Biochemist: Which surface does this minibinder cover on the HIT domain-containing protein from Lactobacillus rodentium?

The target sequence is MLIIPKEHYQTWFDIPEETQVQLIQLMNKAKQFLDQQYSPRGYQVFSHVGKIAGQKISHTHFHLVPVY

The starting binder is GEWRRIPVRLKGPSGRTVPVWVREDDDGASVYVSLPIKNSDFAIVLRFPRSEAARRLSAAGLARIVAPFADLGDFDDDPPPDVDDYPVPDLAAQ

Predicted complex (target, then binder):
């Protein structure tokens, strides 16, 4: 699952703090959906910040990946 | 691939219909579903293997995807923002 800001920001750290709070709320809601639909055993939660850390696209995005 | 709009009827007494945006990956490996949450600064994009597309993109499948988010408010009847990287391949699966 991807959570992507509609406005362009290069990294997580470029997102305004009040907009970052929306991400936290959406992440929790998305987890509830994944719990109900797939019952995963755990989750990976990450964003790549910088090319050396694996960021390939200059528009930031956040991953919520179910693990079974 | 391009985003296309699918009207989805939610179950319940009101029977509300909401737009859902769907896109297929150009290489055919994945399908994407975008949730157009009104008054949100974010879009949510789910990625599924193409083998699940018939089940996930059916009317019942899309309704199941939308239902947990329906209490966040109304849904926009507009496509996701036109950013070139909107659905990004999940590289964590390597």
């Amino acid at each position: 699952m991807l959570i992507i800001p509609k406005e362009h920001y290069q990294t997580w750290f470029d997102i305004p703090e009040e907009t970052q709070v929306q991400l936290i709320q959406l992440m929790n809601k998305a987890k509830q959906f994944l719990d109900q639909q797939y019952s995963p055993r755990g989750y990976q939660v990450f964003s790549h910040v910088g090319k050396i850390a694996g960021q390939k696209i200059s528009h930031t995005h956040f991953h919520l990946v179910p693990v079974y | 691939g391009e985003w296309r709009r699918i009207p989805v009827r939610l179950k319940g007494p009101s029977g509300r219909t909401v737009p859902v945006w769907v896109r297929e990956d150009d290489d055919g490996a994945s399908v994407y579903v975008s949730l157009p949450i009104k008054n949100s600064d974010f879009a949510i994009v789910l990625r599924f293997p193409r083998s699940e597309a018939a089940r996930r993109l059916s009317a019942a499948g899309l309704a199941r995807i939308v239902a947990p988010f329906a209490d966040l408010g109304d849904f926009d009847d507009d496509p996701p923002p036109d950013v070139d990287d909107y659905p990004v391949p999940d590289l964590a699966a390597q």

Structural biologist: It covers the target's first strand and a neighboring helix. Binder strand 4 pairs with that strand, while binder helices and a long loop lie alongside. All structures here are predicted, and each outcome is computed from their interfaces rather than measured.

Biochemist: The first trial combines p.Phe42Ser, p.Val45Lys and p.Arg56Glu in the binder. What happens?

Structural biologist: The calculation strongly disfavors it. Originally, Phe42 nestles among target residues including Pro5, Leu23 and Leu26, Val45 pairs with target Leu2, and Arg56 hydrogen-bonds to target Tyr38. The variant has no reliable pose, and the substitutions cannot be judged separately.

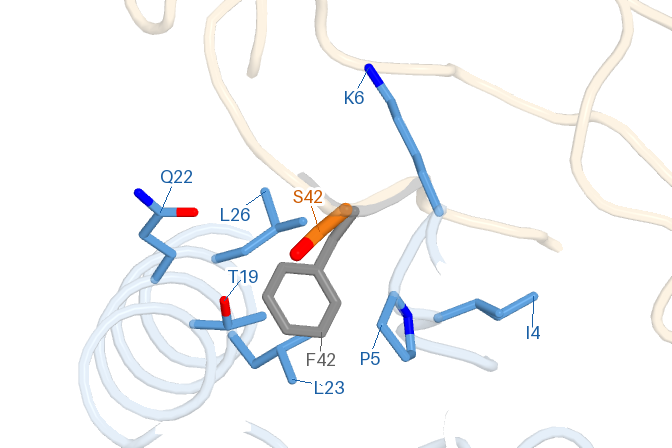
Binder p.Phe42Ser is shown with the old side chain gray, the new one orange and target residues, including Pro5, Leu23 and Leu26, blue. Throughout, dashed lines are the polar contacts of just the one model drawn; some don't hold up in repeat predictions, and the text doesn't count them.

Biochemist: What about p.Asp41Glu, p.Phe42Trp and p.Ala43Ser, all in strand 4?

Structural biologist: They come out level with the parent sequence, the best design so far, which stays. Trp42 fills the same pocket and reaches target Trp12 and Ile15, while Glu41 approaches the like-charged target Glu7. Backbone pairing survives, and gains and losses may cancel.

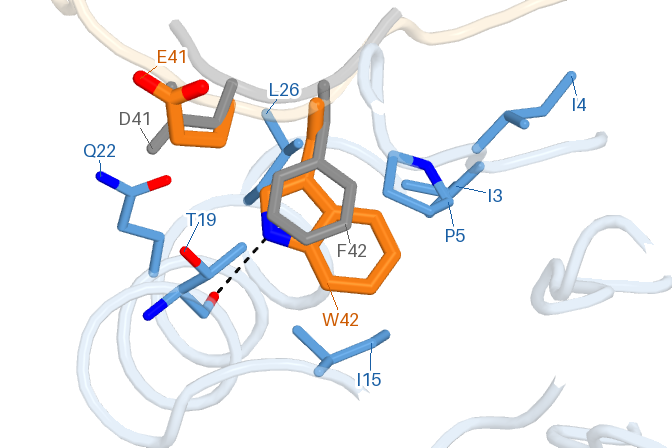
Binder p.Phe42Trp and p.Asp41Glu appear with target Pro5, Ile15, Thr19 and Gln22.

Biochemist: And p.Asp90Ser, in the long loop?

Structural biologist: The prediction is essentially unchanged. Asp90 only grazes target Phe46 and serine makes no lasting contact, so little seems at stake.

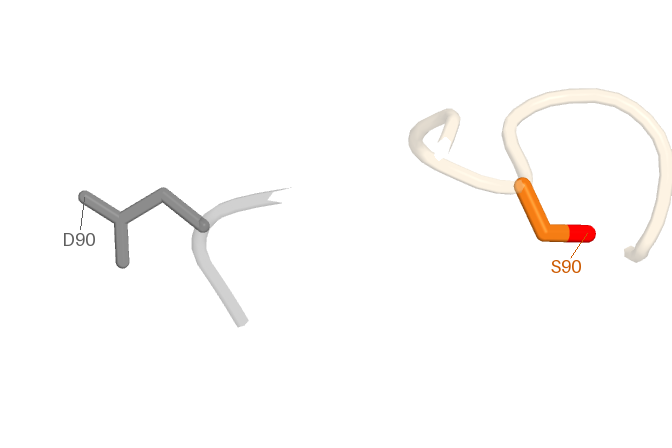
Binder p.Asp90Ser is shown with the old binder overlaid on the new pose and no target residue near enough to draw.

Biochemist: How does p.Arg56Lys fare in helix 1?

Structural biologist: It performs about equally in silico. Arginine's hydrogen bond and packing with target Tyr38 dwindle to a light touch, though lysine keeps the positive charge. Arg56 stays.

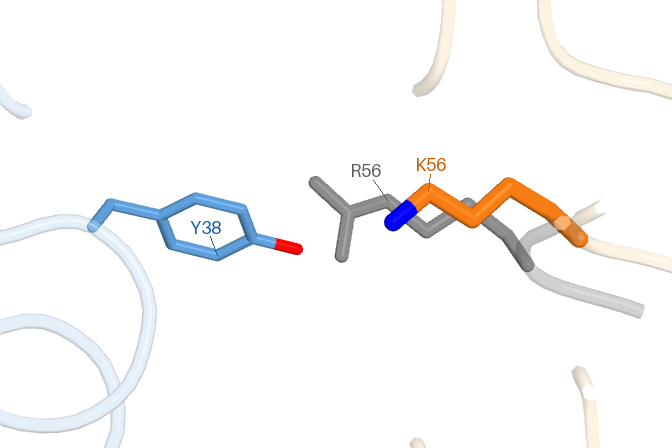
Binder p.Arg56Lys appears with target Tyr38.

Biochemist: What of p.Gly61Ala in helix 2, with p.Pro87Asp and p.Leu91Ile in the loop?

Structural biologist: They come out ahead in the prediction, and all enter the parent sequence. None of the old residues holds a steady contact. Now the pose shifts, Ile91 packs against target Leu34 and Asp87 brushes target His48, while Ala61 stays off the interface. The hydrophobic contact may help, but no substitution is isolated.

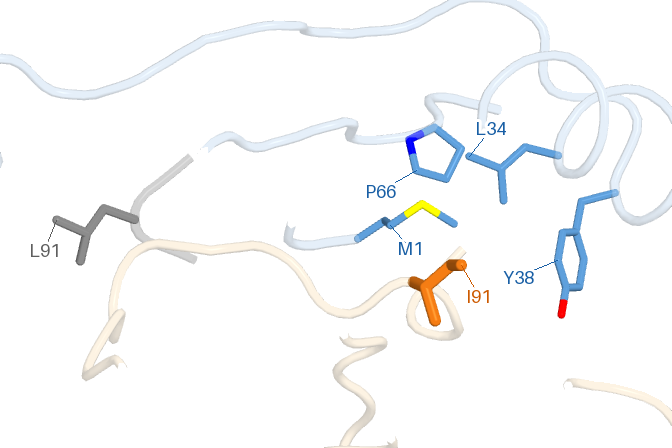
Binder p.Leu91Ile is shown near target Met1, Leu34 and Tyr38, with the old binder overlaid on the new pose.

Biochemist: What does p.Leu46Trp do in strand 4?

Structural biologist: It is expected to hurt, so Leu46 stays. Both side chains rest on target Met1. The bulkier ring may fit less comfortably, although the contacts show no clear cause.

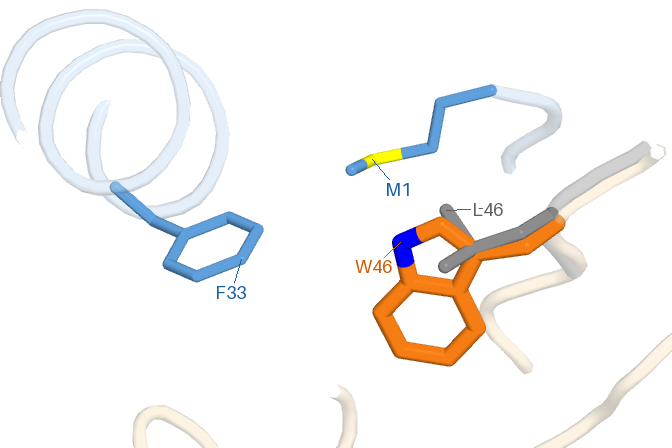
Binder p.Leu46Trp appears with target Met1 and Phe33.

Biochemist: Suppose p.Phe42Val comes with p.Val83Ala and p.Asp84Glu?

Structural biologist: That trial falls far behind in the prediction. Val42 keeps the target helix contacts at Gln22, Leu23 and Leu26 but loses Ile3, Ile4, Pro5 and Thr19. The loop substitutions give up packing against target Ile4, His61 and Ile57, and the pose moves. An underfilled pocket and a looser loop could both contribute.

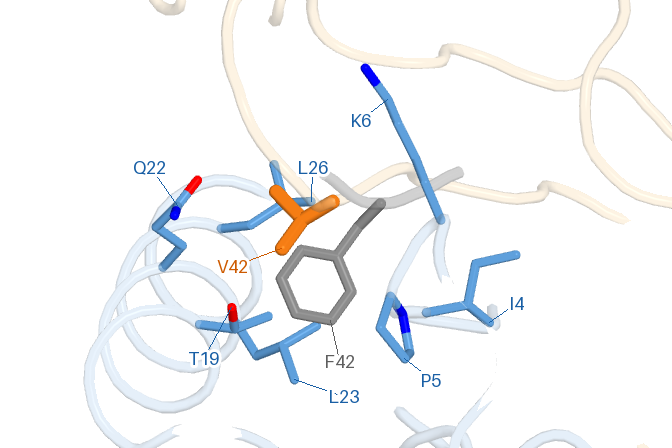
Binder p.Phe42Val appears with target Ile4, Pro5, Leu23 and Leu26.

Biochemist: How about p.Leu46Phe, p.Phe69Met and p.Val88His?

Structural biologist: The set underperforms in silico and is dropped. Phe46 adds target Phe33 to its Met1 contact, Met69 in helix 2 meets target Phe33 as phenylalanine does, and His88 loses a faint touch on target His63. These modest differences do not explain the decline.

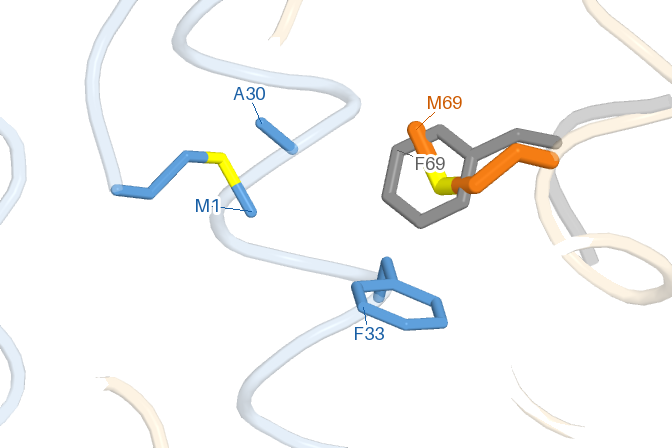
Binder p.Phe69Met appears with target Met1, Ala30 and Phe33.

Biochemist: And p.Val45Pro, within the paired strand?

Structural biologist: It is heavily disfavored by the calculation. Proline still packs against target Ile4, but backbone hydrogen bonding to target Leu2 disappears and the pose shifts. Proline has no amide hydrogen to donate, which probably disrupts the pairing.

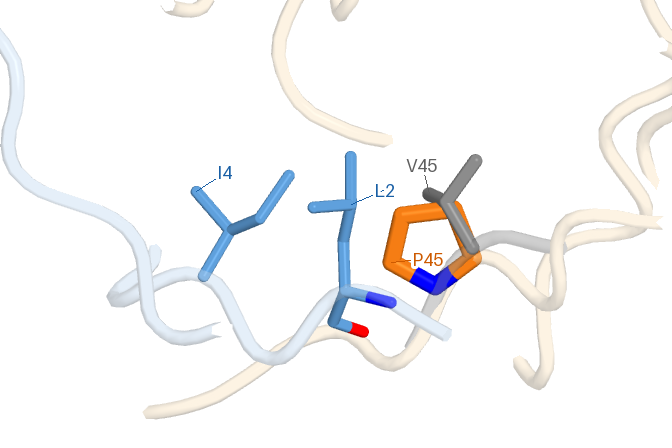
Binder p.Val45Pro appears with target Leu2 and Ile4.

Biochemist: What follows from p.Gly15Ser, in an earlier loop?

Structural biologist: It outperforms the parent sequence in silico and is carried forward. Neither residue has a steady target contact, so the effect seems indirect. In the shifted pose, binder Ser34 and Ser40 hydrogen-bond to target Lys6 and Thr19 respectively, and Ile37 packs against target Gln22, while Phe42 leaves target Ile3 and Ile4.

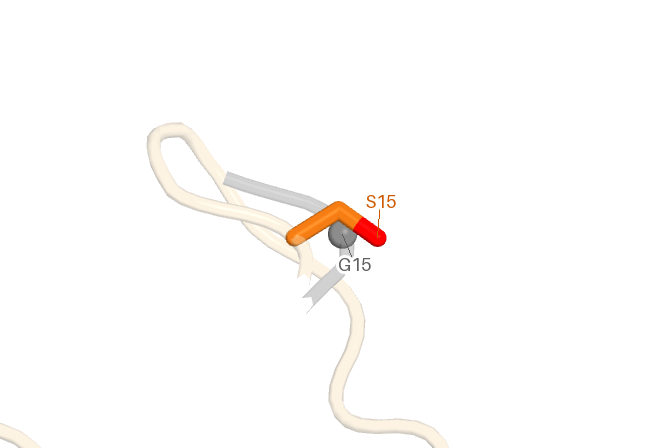
Binder p.Gly15Ser is shown with the old binder overlaid on the new pose and no target residue within drawing range.

Biochemist: What about p.Phe42His, p.Ala43Leu and p.Arg56Tyr together?

Structural biologist: They are expected to hurt badly. His42 trades packing against target Thr19 and Gln22 for a hydrogen bond to Gln22. Leu43 adds packing against target Ile4 and Lys6, and Tyr56 bonds to target Tyr38 but loses Gln37. A polar ring may suit the greasy pocket poorly, though it need not be the cause.

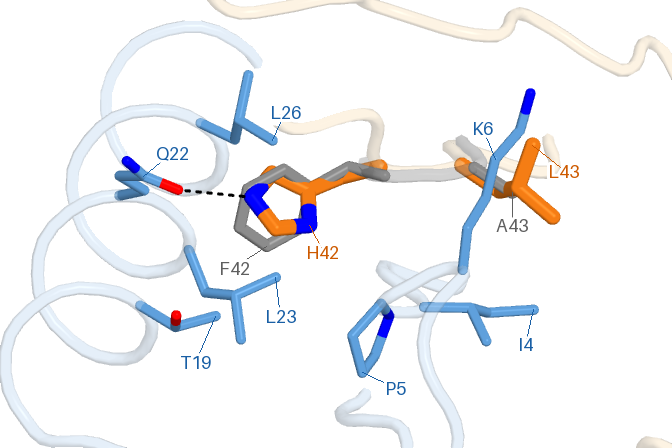
Binder p.Phe42His and p.Ala43Leu appear with target Ile4, Lys6, Gln22 and Leu26.

Biochemist: How does p.Pro36Gly do in strand 3?

Structural biologist: The calculation favors it, and it joins the parent sequence. Neither residue engages the target, but neighboring Leu35 gains target Leu26, while Leu46 loses target Phe33. Perhaps a freer backbone lets the strand settle against the helix.

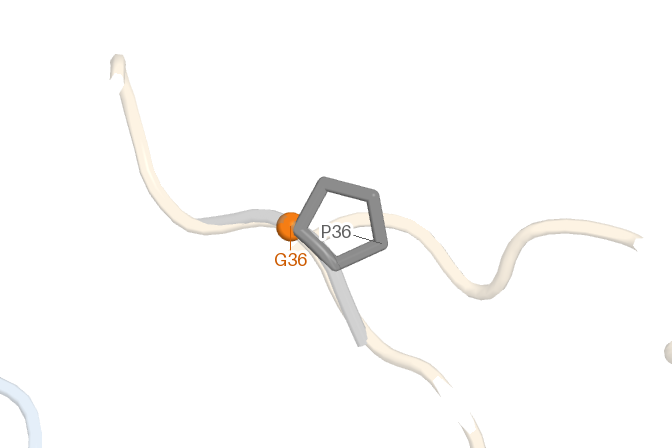
Binder p.Pro36Gly is shown with no target residue close enough to draw.

Biochemist: And p.Phe42Met on its own?

Structural biologist: It comes out behind in the prediction. Methionine retains target Gln22, Leu23 and Leu26 but misses Pro5 and Thr19. Taken with the other variants here, this suggests that the pocket prefers a large, hydrophobic aromatic ring.

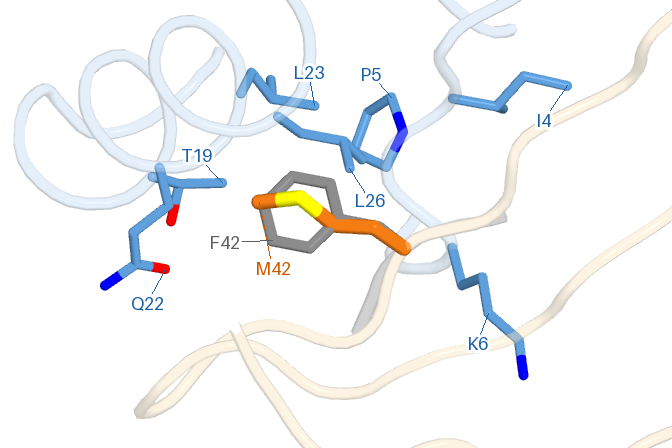
Binder p.Phe42Met appears with target Pro5, Thr19, Leu23 and Leu26.

Biochemist: What comes of p.Ile37Val, p.Arg64Phe and p.Asp71Val?

Structural biologist: The calculation shows no real preference, so none is kept. Val37 preserves contact with target Gln22 and Leu26. In helix 2, glancing contacts become packing, Phe64 against target Phe33 and Gln37, and Val71 against target Lys29. Binder Leu35 loses target Leu26, possibly offsetting this.

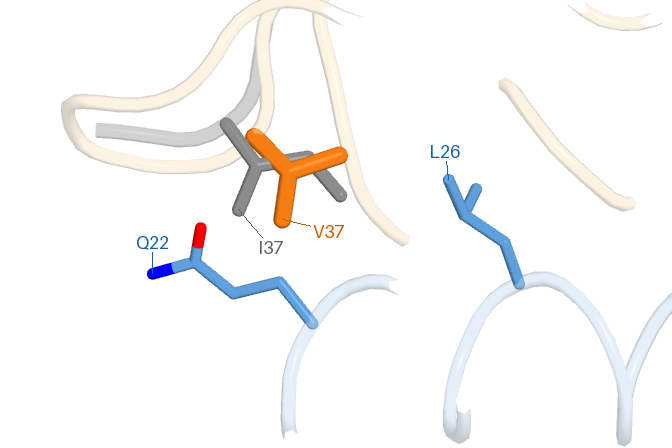
Binder p.Ile37Val appears with target Gln22 and Leu26.

Biochemist: What about p.Ile65Phe, also in helix 2?

Structural biologist: It ties with the parent sequence in silico and is not adopted. Either side chain packs against target Phe33, suggesting that this patch accepts aliphatic and aromatic partners.

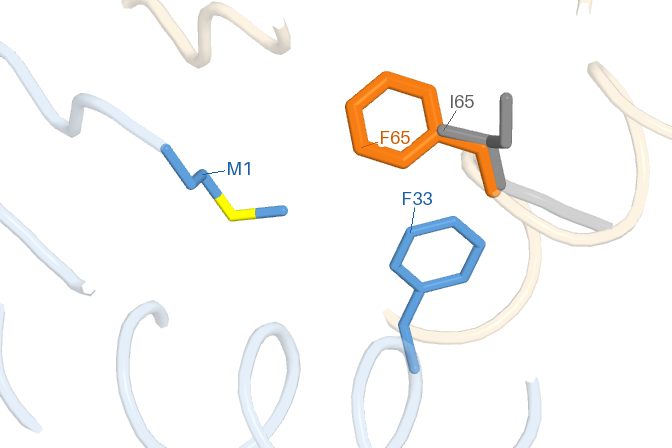
Binder p.Ile65Phe appears with target Met1 and Phe33.

Biochemist: How do p.Val45Lys, p.Arg56Phe and p.Ile91Asp fare?

Structural biologist: They underperform severely in silico. Lys45 maintains pairing with target Leu2, but Phe56 cannot make arginine's hydrogen bonds to target Gln37 and Tyr38. Asp91 gains a bond to the target Met1 backbone while losing packing against Leu34 and Tyr38. Charge in that hydrophobic spot may be costly, but its share is unknown.

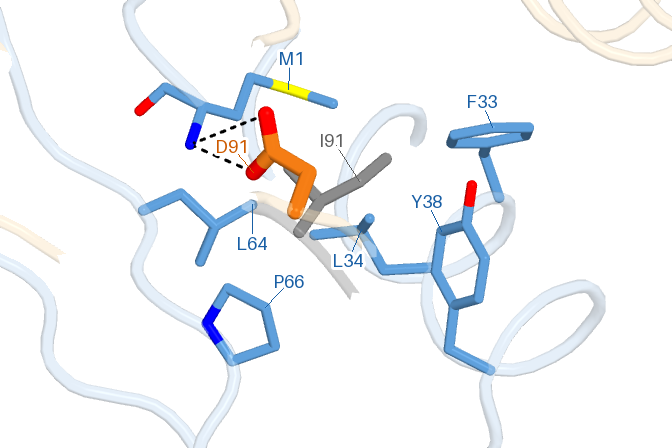
Binder p.Ile91Asp appears with target Met1, Leu34 and Tyr38.

Biochemist: And p.Arg56Met alone?

Structural biologist: It comes out far behind in the prediction. Arginine bonds to and packs against target Gln37 and Tyr38, whereas methionine holds neither. Since lysine is tolerated, albeit in an earlier parent sequence, a long, positively charged hydrogen-bond donor may be what suits this position.

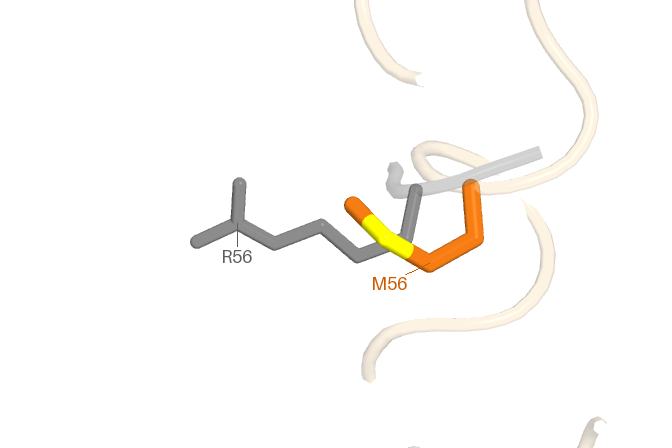
Binder p.Arg56Met is shown with the old binder overlaid on the new pose and no target residue near enough to draw.

Biochemist: What does p.Arg64Gln do?

Structural biologist: It is expected neither to help nor to hurt, and Arg64 stays. Both residues merely skim target Phe33 and Gln37, so this position seems peripheral.

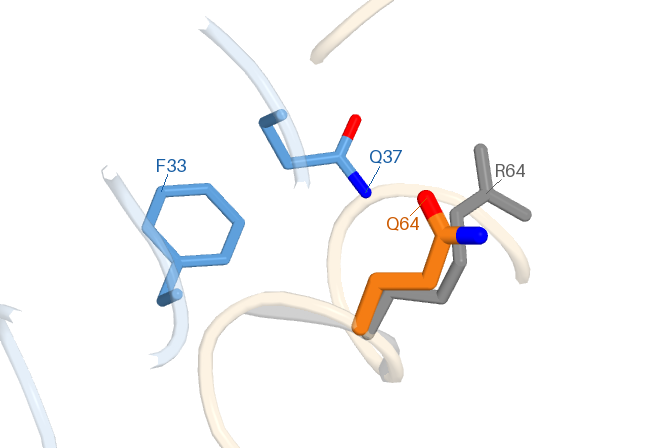
Binder p.Arg64Gln appears with target Phe33 and Gln37.

Biochemist: Which design is best overall?

Structural biologist: The one carrying p.Gly15Ser, p.Pro36Gly, p.Gly61Ala, p.Pro87Asp and p.Leu91Ile comes out far ahead of the start, with a confidently predicted interface.

Its sequence is GEWRRIPVRLKGPSSRTVPVWVREDDDGASVYVSLGIKNSDFAIVLRFPRSEAARRLSAAALARIVAPFADLGDFDDDPPPDVDDYDVPDIAAQ

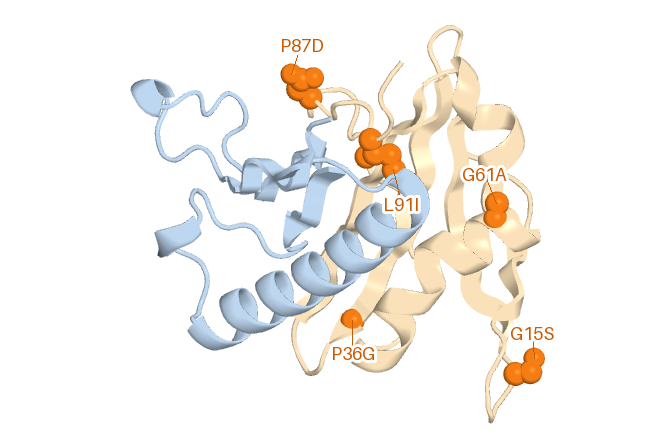
The final complex shows the target in pale blue, the binder in pale orange and side chains differing from the start as orange spheres.

Biochemist: So what does this target want from a binder?

Structural biologist: The predictions favor unbroken backbone pairing of binder Asp41, Ala43 and Val45 with target Lys6, Ile4 and Leu2. They favor a large hydrophobic aromatic at binder position 42, between target Pro5, Leu23 and Leu26, and arginine at 56, reaching target Gln37 and Tyr38.

In the best model, hydrophobic binder residues 35, 37, 65, 69 and 72 cover the target helix, Ile91 sits against target Met1, Leu34 and Tyr38, and Asp76 and Asp78 form salt bridges with target Lys6. Ser15 and Gly36 are favored too, apparently indirectly.

The predictions argue against proline at binder position 45, methionine at 42 or 56, and tryptophan at 46. Less certainly, because the substitutions come in combinations, they discourage small or polar residues at 42 and negative charge at 91.